Side chains at the interface of a minibinder and a DUF5063 protein

The target, a DUF5063 domain-containing protein from Planococcus: MQSQEVEAFRVLATAYCDFIDSSRSFDEEESFKKLLRIISQLYTNALDLPEVEVEEEHLPDVDFPLPEVDIKHHNVYTEIFDPYHAETPVNGCLDDDIMGIYSDLKKGLLLYEQGHGIEAVWEWKFGLEEHWGEHATSAIRALHSIKFI

The starting minibinder, 92 residues long: MPGLKVRVVVVPYRLYVILNGLNVRDEDDIREVAELVIEAAKEELGDEFDEDFEDDLRDFLYDYLEDDLRGDAGRDGYRRIAVVVFNPILKR

A model of the two together, with the target as the first chain:
């Protein structure tokens, strides 16, 4: 069953993946601003995705090429992986964040196209909690902190 | 690998391996990460975890982590990875 929330997220996920697929470089101020905007919209809309149950049905593997993400400036930033534990700061990477989000969203988009909409929503919601969502929040903080001339 | 957090999630026909804080620099790191994942999978799967699945999972992890090492040689950043392992559970 598809909802307004699922359709809104699907459209944003498509726009994100298309933007990444068509981008030549991410070192321009305009590119970083677009990333910040789209990733923020994805995160906010993912919160409204319904909780769905994955059925017993086996799904085929979804295989797709990962685009190359080239970030020469501002790629590496400092963060704490779990802010609720006393941890030594580590280095995060925007290219890893961009690709981690892309991978999770694209998988769901391809499942959706194949008629597996419930599984697509499950993948997006699962990834929000366990993978791309952490990439998104880390990327948002890093992108917000970039100082342009 | 200090700070690495490993989680295994089982759903019908799939096993997801979540690696937060991955930073593979050599083959010793590959071995360490693979054994941590295997331990987490044993705990999650219980009696369904057998030697055939362990061997398949180990082979997959070595292939995956070696590709990761070649792609990220000299990288300064830690990674967050979600990897899907299909069909080892279905083959039972």
């Amino acid at each position: 069953m598809q909802s307004q929330e699922v359709e809104a997220f699907r459209v944003l996920a498509t726009a994100y993946c298309d933007f990444i697929d068509s981008s030549r470089s991410f070192d321009e101020e305009e590119s970083f601003k677009k990333l910040l905007r789209i990733i923020s919209q994805l995160y906010t809309n993912a919160l409204d995705l319904p909780e769905v149950e994955v059925e017993e049905e086996h799904l085929p593997d979804v295989d797709f090429p990962l685009p190359e993400v080239d970030i020469k400036h501002h790629n590496v930033y400092t963060e704490i992986f779990d802010p609720y534990h006393a941890e030594t700061p580590v280095n995060g990477c925007l290219d890893d964040d961009i690709m981690g989000i892309y991978s999770d969203l694209k998988k769901g988009l391809l499942l959706y196209e194949q008629g597996h909409g419930i599984e697509a929503v499950w993948e997006w919601k699962f990834g929000l909690e366990e993978h791309w969502g952490e990439h998104a929040t880390s990327a948002i903080r890093a992108l917000h902190s970039i100082k342009f001339i | 690998m200090p700070g690495l957090k490993v989680r295994v999630v089982v759903v019908p026909y799939r096993l997801y391996v979540i690696l937060n804080g991955l930073n593979v620099r050599d083959e010793d790191d590959i071995r360490e990460v693979a054994e941590l994942v295997i331990e987490a999978a044993k705990e999650e799967l219980g009696d369904e975890f057998d030697e055939d699945f362990e061997d398949d999972l180990r082979d997959f992890l070595y292939d995956y982590l070696e590709d990761d090492l070649r792609g990220d040689a000299g990288r300064d950043g830690y990674r967050r990875i979600a990897v899907v392992v299909f069909n080892p559970i279905l083959k039972r």

The site combines aromatic and acidic side chains. The binder's first two strands lie against a helical stretch of the target that carries Trp122, Glu123, Phe126 and Glu130. A binder loop and the third strand reach a second patch, around target Phe81, Asn91, Asp95, Asp96 and His131. All structures and effects on binding here are computed, not measured. Each variant is made from, and compared with, the parent sequence, meaning the best design up to that point.

What does R80F do to the predicted strength of the complex?

Result: Nothing notable, and the parent sequence stays. In the third strand, binder Arg80 forms salt bridges with target Glu79 and Glu134 and rests against Phe81 and His135. Phenylalanine holds no lasting contact, but the binder shifts and its residues 77 to 79 pick up new ones, which may offset the loss.

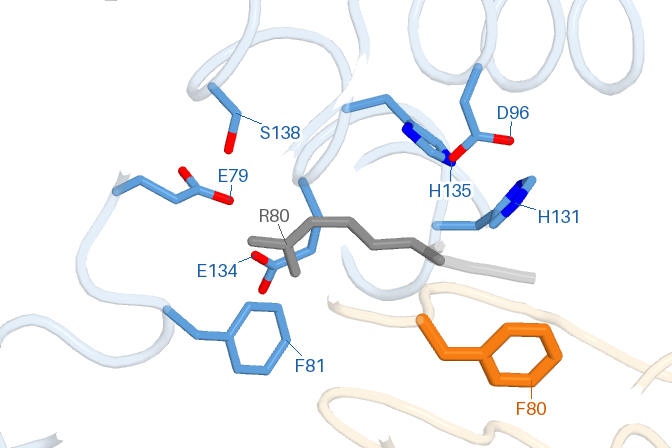
R80F, with the old side chain in gray, the new one in orange, and target residues including Glu79, Phe81 and Glu134 in blue. Only one of the repeated predictions is pictured each time, with dashes for its possible hydrogen bonds; a bond that most other predictions lack is treated as absent in the text.

What is the call on Y16I: keep, cut, or indifferent?

Result: Cut; predicted binding worsens. Binder Tyr16, in the second strand, lies against target Trp122, Glu123 and Phe126 and hydrogen-bonds to Glu123. With isoleucine, the binder cannot be placed reliably. The missing ring and hydroxyl are a plausible cause.

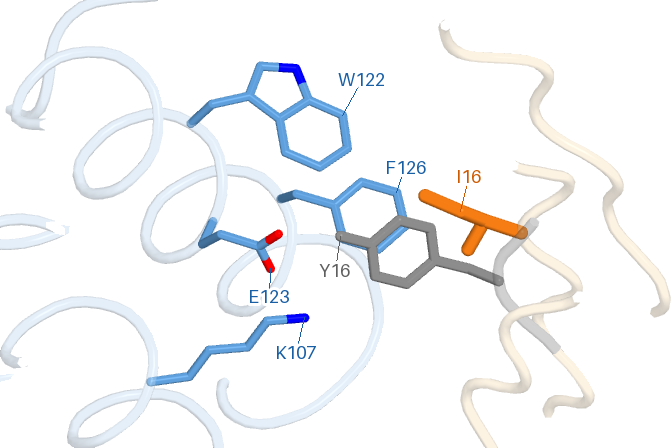
Y16I, with target Lys107, Trp122, Glu123 and Phe126.

Up, down, or flat: where does modelled binding go after I18Y?

Result: Far down. Binder Ile18, also in the second strand, sits against target Glu130. The variant has no dependable bound arrangement, so it is only a guess that tyrosine is too bulky here.

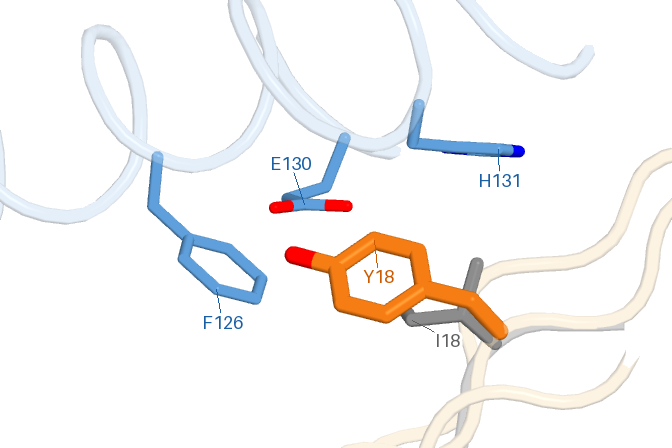
I18Y laid onto the parent's pose, with target Phe126, Glu130 and His131.

The binder needs to be at least as good as the parent sequence. Does the I89K variant clear that bar?

Result: Yes, and it is predicted to surpass it. Neither isoleucine nor lysine holds a steady target contact from this binder loop position, so the contacts do not explain the gain. I89K is carried forward.

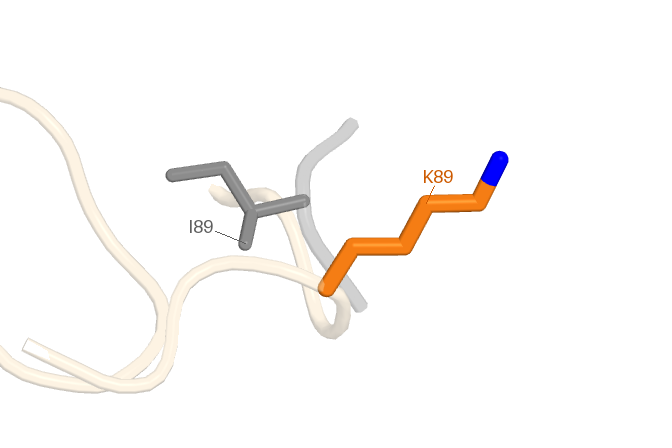
I89K, with no target residue near enough to draw.

What does R75E do to the computed strength of the complex?

Result: It weakens it. Arg75, in a binder loop, forms a salt bridge with target Asp95, which a negatively charged glutamate cannot replace. The binder also moves, and its Tyr78 loses a backbone hydrogen bond with target Asn91 and its contact with target Phe81.

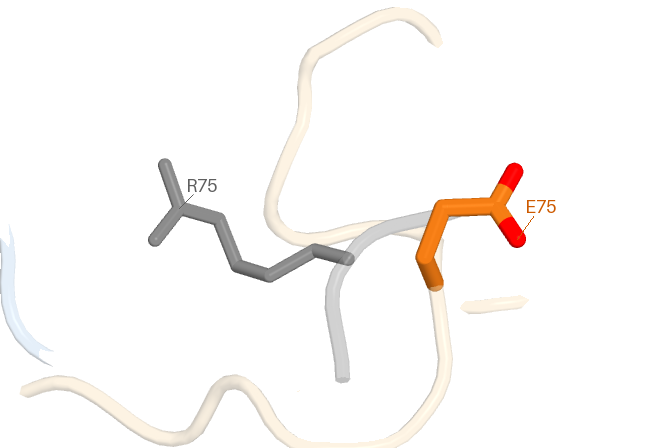
R75E, with the old binder laid onto the new pose and no target residue near enough to draw.

Keep, cut, or indifferent: which is it for Y13G?

Result: Keep; predicted binding improves greatly. Binder Tyr13, in the loop between the first two strands, leans on target Glu56, whereas glycine only grazes Glu57. The binder resettles, bringing its Val11 and Pro12 against target Val54 and its Val9 against target Trp122, although its Arg75 salt bridge is among the contacts lost. Glycine probably permits a turn that brings these nonpolar neighbors closer to the target. Y13G joins the parent sequence.

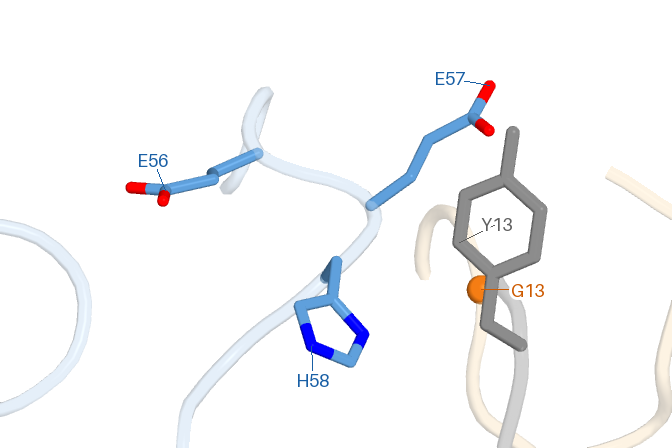
Y13G, with target Glu56, Glu57 and His58.

Is predicted binding up, down, or flat after V11R and F60Y together?

Result: Sharply down. In the binder's first strand, Arg11 touches target Val54 and Trp122 as valine does, but the pose changes and binder Pro12 leaves target Val54 and Glu55. Binder position 60, in the second helix, has no stable target contact before or after. A charge may suit the nonpolar patch poorly, though the two edits cannot be judged separately.

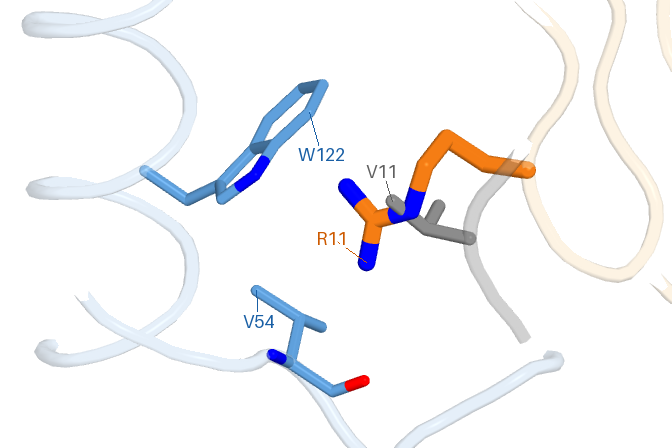
V11R, with target Val54 and Trp122.

Is the variant with R14K and Y16Q at least as good as the parent sequence?

Result: No, it is predicted to fall far short. Both edits lie in the binder's second strand. Lys14 trades arginine's contact with target Leu59 for a salt bridge with target Glu123. Gln16 still touches target Trp122 and Phe126 and hydrogen-bonds to Glu123, but the binder shifts and its Val11 leaves target Val54. Reduced nonpolar packing may be the cost, and either edit could be responsible.

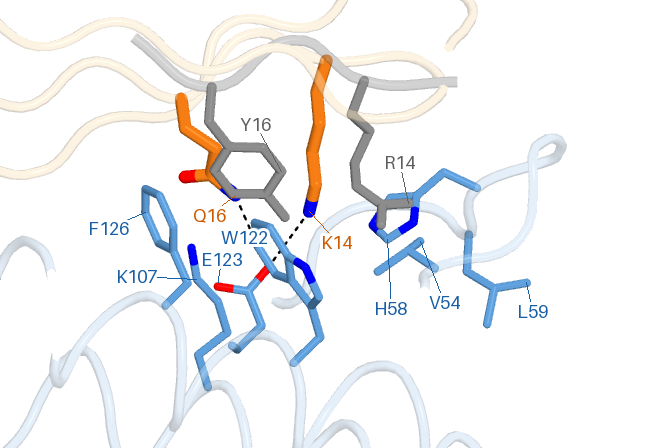
R14K and Y16Q, with target residues including Leu59, Trp122, Glu123 and Phe126.

What does P12D do to the modelled strength of the complex?

Result: It weakens it greatly. From its loop, binder Pro12 nestles against target Val54, Glu55 and Glu57. Aspartate instead hydrogen-bonds to the target backbone at Glu57 and Leu59. Those bonds apparently do not repay the loss of proline's packing and rigidity.

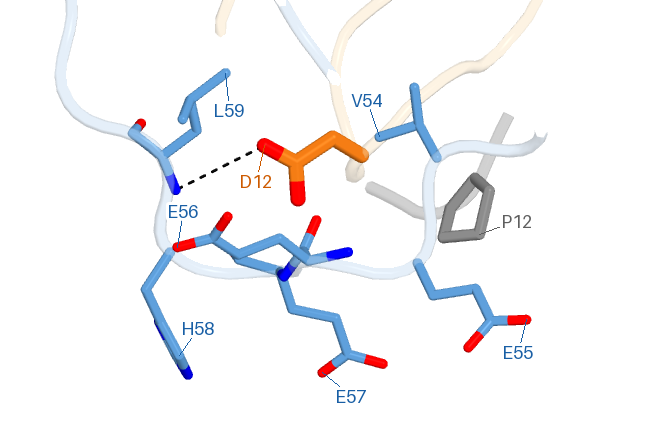
P12D, with the target stretch from Val54 to Leu59.

What is the call on P12H: keep, cut, or indifferent?

Result: Cut; computed binding is much worse. Histidine preserves the contacts with target Val54 and Glu57 and adds a hydrogen bond to the Val54 backbone. It loses target Glu55, however, and binder Val9 comes off target Trp122. So large a drop with similar contacts suggests that proline also shapes the loop.

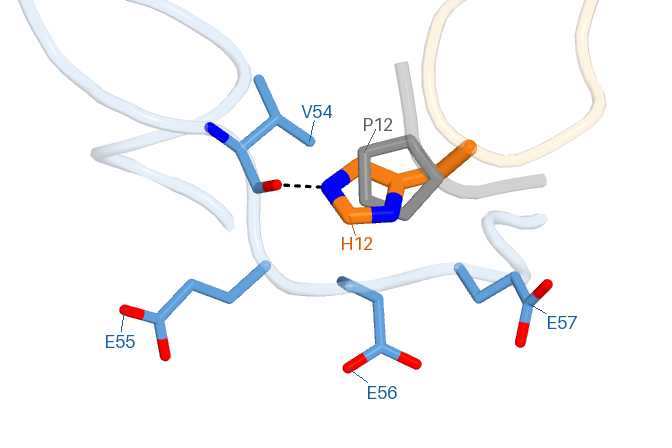
P12H, with target Val54, Glu55, Glu56 and Glu57.

Up, down, or flat: what is expected of binding after G13A?

Result: Down, by a wide margin. Alanine loses glycine's light touch on target Glu57, and the binder moves, pulling its Val9, Val11 and Arg14 away from target Trp122, Val54 and Leu59, respectively. Since alanine and tyrosine both trail glycine, this turn seems to need a backbone shape or a close fit that even a methyl group disturbs.

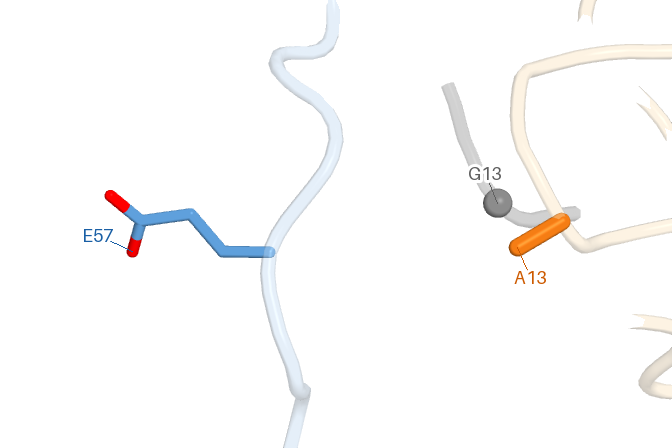
G13A, with target Glu57.

Does the V83R variant meet the bar set by the parent sequence?

Result: No, its predicted binding falls well short. Binder Val83, in the third strand, sits against target Phe126 and His131. Arginine keeps His131 and forms salt bridges with target Asp104 and Glu123, but gives up Phe126 and comes close to positively charged target Lys107. Repulsion and lost packing likely outweigh the new charge pairs.

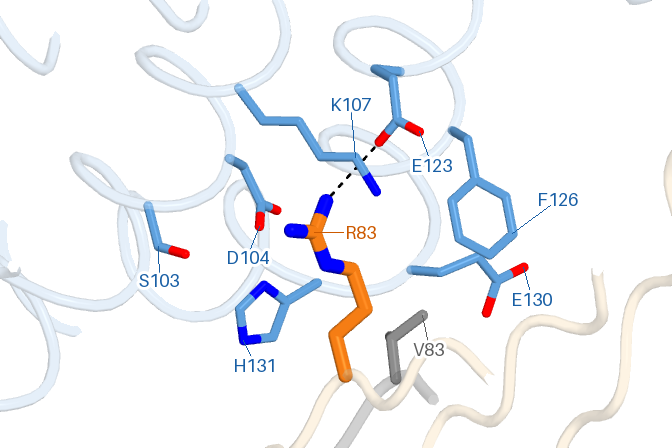
V83R, with target residues including Asp104, Lys107, Glu123, Phe126 and His131.

What does I18K do to the predicted strength of the complex?

Result: It weakens it severely. Binder Ile18 now touches target Phe126 as well as Glu130. Lysine hydrogen-bonds to the Glu130 backbone and pairs with target Glu134, but loses Phe126. Taken with I18Y, this suggests a position suited to a compact, nonpolar side chain.

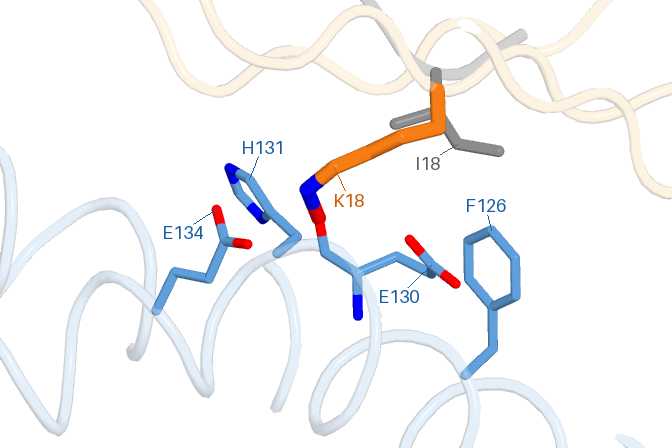
I18K, with target Phe126, Glu130, His131 and Glu134.

Keep, cut, or indifferent: where does P12R land?

Result: Cut; modelled binding worsens greatly. Arginine touches the same target residues as proline and adds a salt bridge with Glu57, yet binder Val9 loses target Trp122 and Phe126. Acidic, aromatic and basic replacements all fare badly, which points to proline's constrained backbone as the feature that matters.

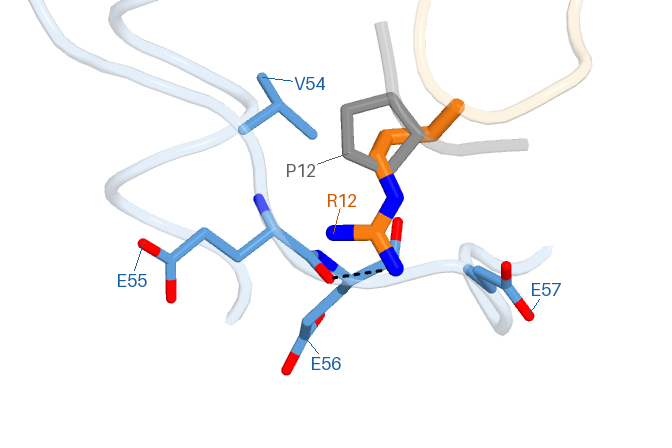
P12R, with the target stretch from Val54 to Glu57.

Is computed binding up, down, or flat after G77V?

Result: Flat, and the edit is not retained. Gly77, in a binder loop, shares a backbone hydrogen bond with target Asn91, while valine rests on target Cys93 instead. In the shifted pose, binder Lys5 and Arg14 gain salt bridges as binder Pro12 loses packing. The gains and losses appear to cancel.

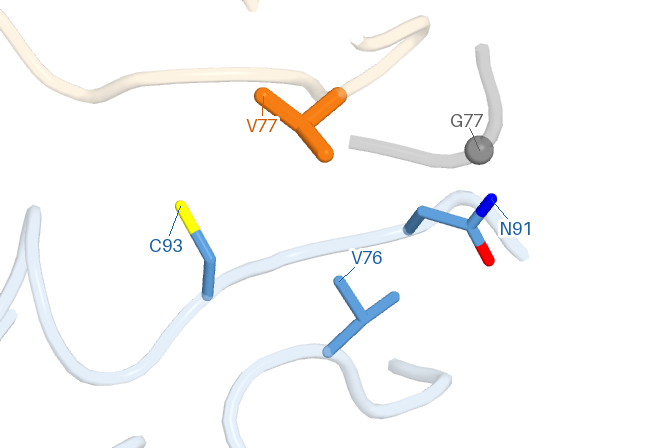
G77V, with the old binder laid onto the new pose, beside target Val76, Asn91 and Cys93.

Does the variant with D72Y and I81P at least match the parent sequence?

Result: Yes, and its predicted binding is better. In the binder's second helix, Asp72 has no lasting target contact, whereas tyrosine lies against target Asp96 and hydrogen-bonds to it. In the third strand, binder Pro81 keeps isoleucine's contacts with target Phe81, His131 and Glu134 and adds His135. Binder Arg75 also regains its salt bridge with target Asp95. Removing a negative charge near an acidic patch may help, as may a stiffer backbone, but neither edit is tested alone. Both are carried forward.

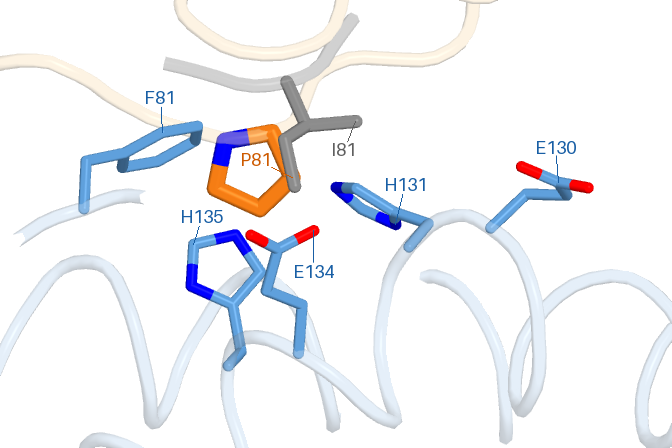
I81P, with target Phe81, Glu130, His131, Glu134 and His135.

What does R14P do to the expected strength of the complex?

Result: It weakens it greatly. Binder Arg14 lies against target Leu59, whereas proline only brushes target Glu57, and binder Val9 loses target Phe126. Proline lacks arginine's reach and may also distort the start of the second strand.

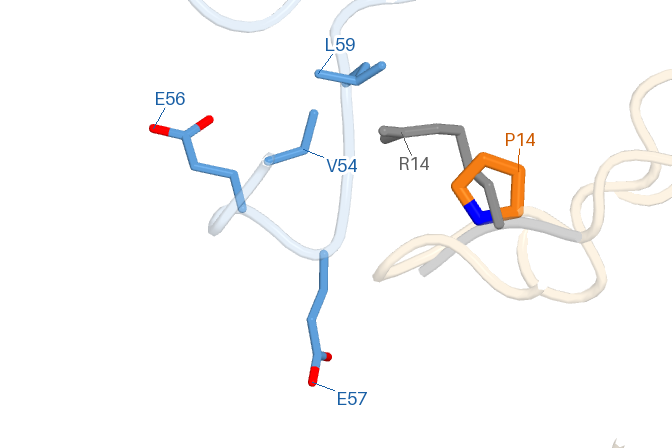
R14P, with target Val54, Glu56, Glu57 and Leu59.

The best design overall carries Y13G, D72Y, I81P and I89K. Its interface is modelled with confidence, and it is predicted to bind far better than the start.

Its sequence: MPGLKVRVVVVPGRLYVILNGLNVRDEDDIREVAELVIEAAKEELGDEFDEDFEDDLRDFLYDYLEDDLRGYAGRDGYRRPAVVVFNPKLKR

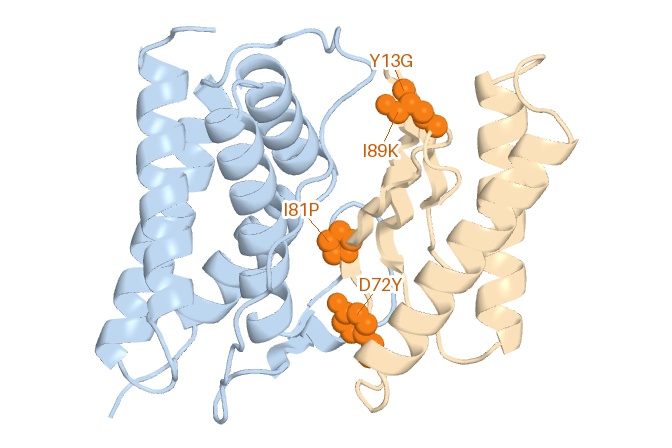
The whole final complex, with the target in pale blue, the binder in pale orange, and side chains that differ from the start as orange spheres.

The predictions favor a binder that covers target Val54, Trp122 and Phe126 with nonpolar surface. That means compact side chains at binder positions 9, 11, 18 and 83, and a tyrosine at 16 that also hydrogen-bonds to target Glu123. They strongly favor Pro12 followed by Gly13 in the binder's turn, with Arg14 reaching target Leu59.

At the second patch, the favored design sets binder Tyr72 and Tyr78 against target Asp96, binder Arg75 against target Asp95, and binder Pro81 against target Phe81, His131 and His135. Binder positions 77 and 80 each tolerate the replacement tried. Elsewhere, lysine is preferred to isoleucine at binder position 89, and in the final model it hydrogen-bonds to target His58.

The predictions argue against altering the Pro12–Gly13 turn, putting proline at binder position 14, or reversing the charge at 75. Although the site is acidic, they also disfavor trading a close nonpolar fit for a positive charge: the variants that gain salt bridges at binder positions 12, 18 and 83 are all expected to bind much more weakly.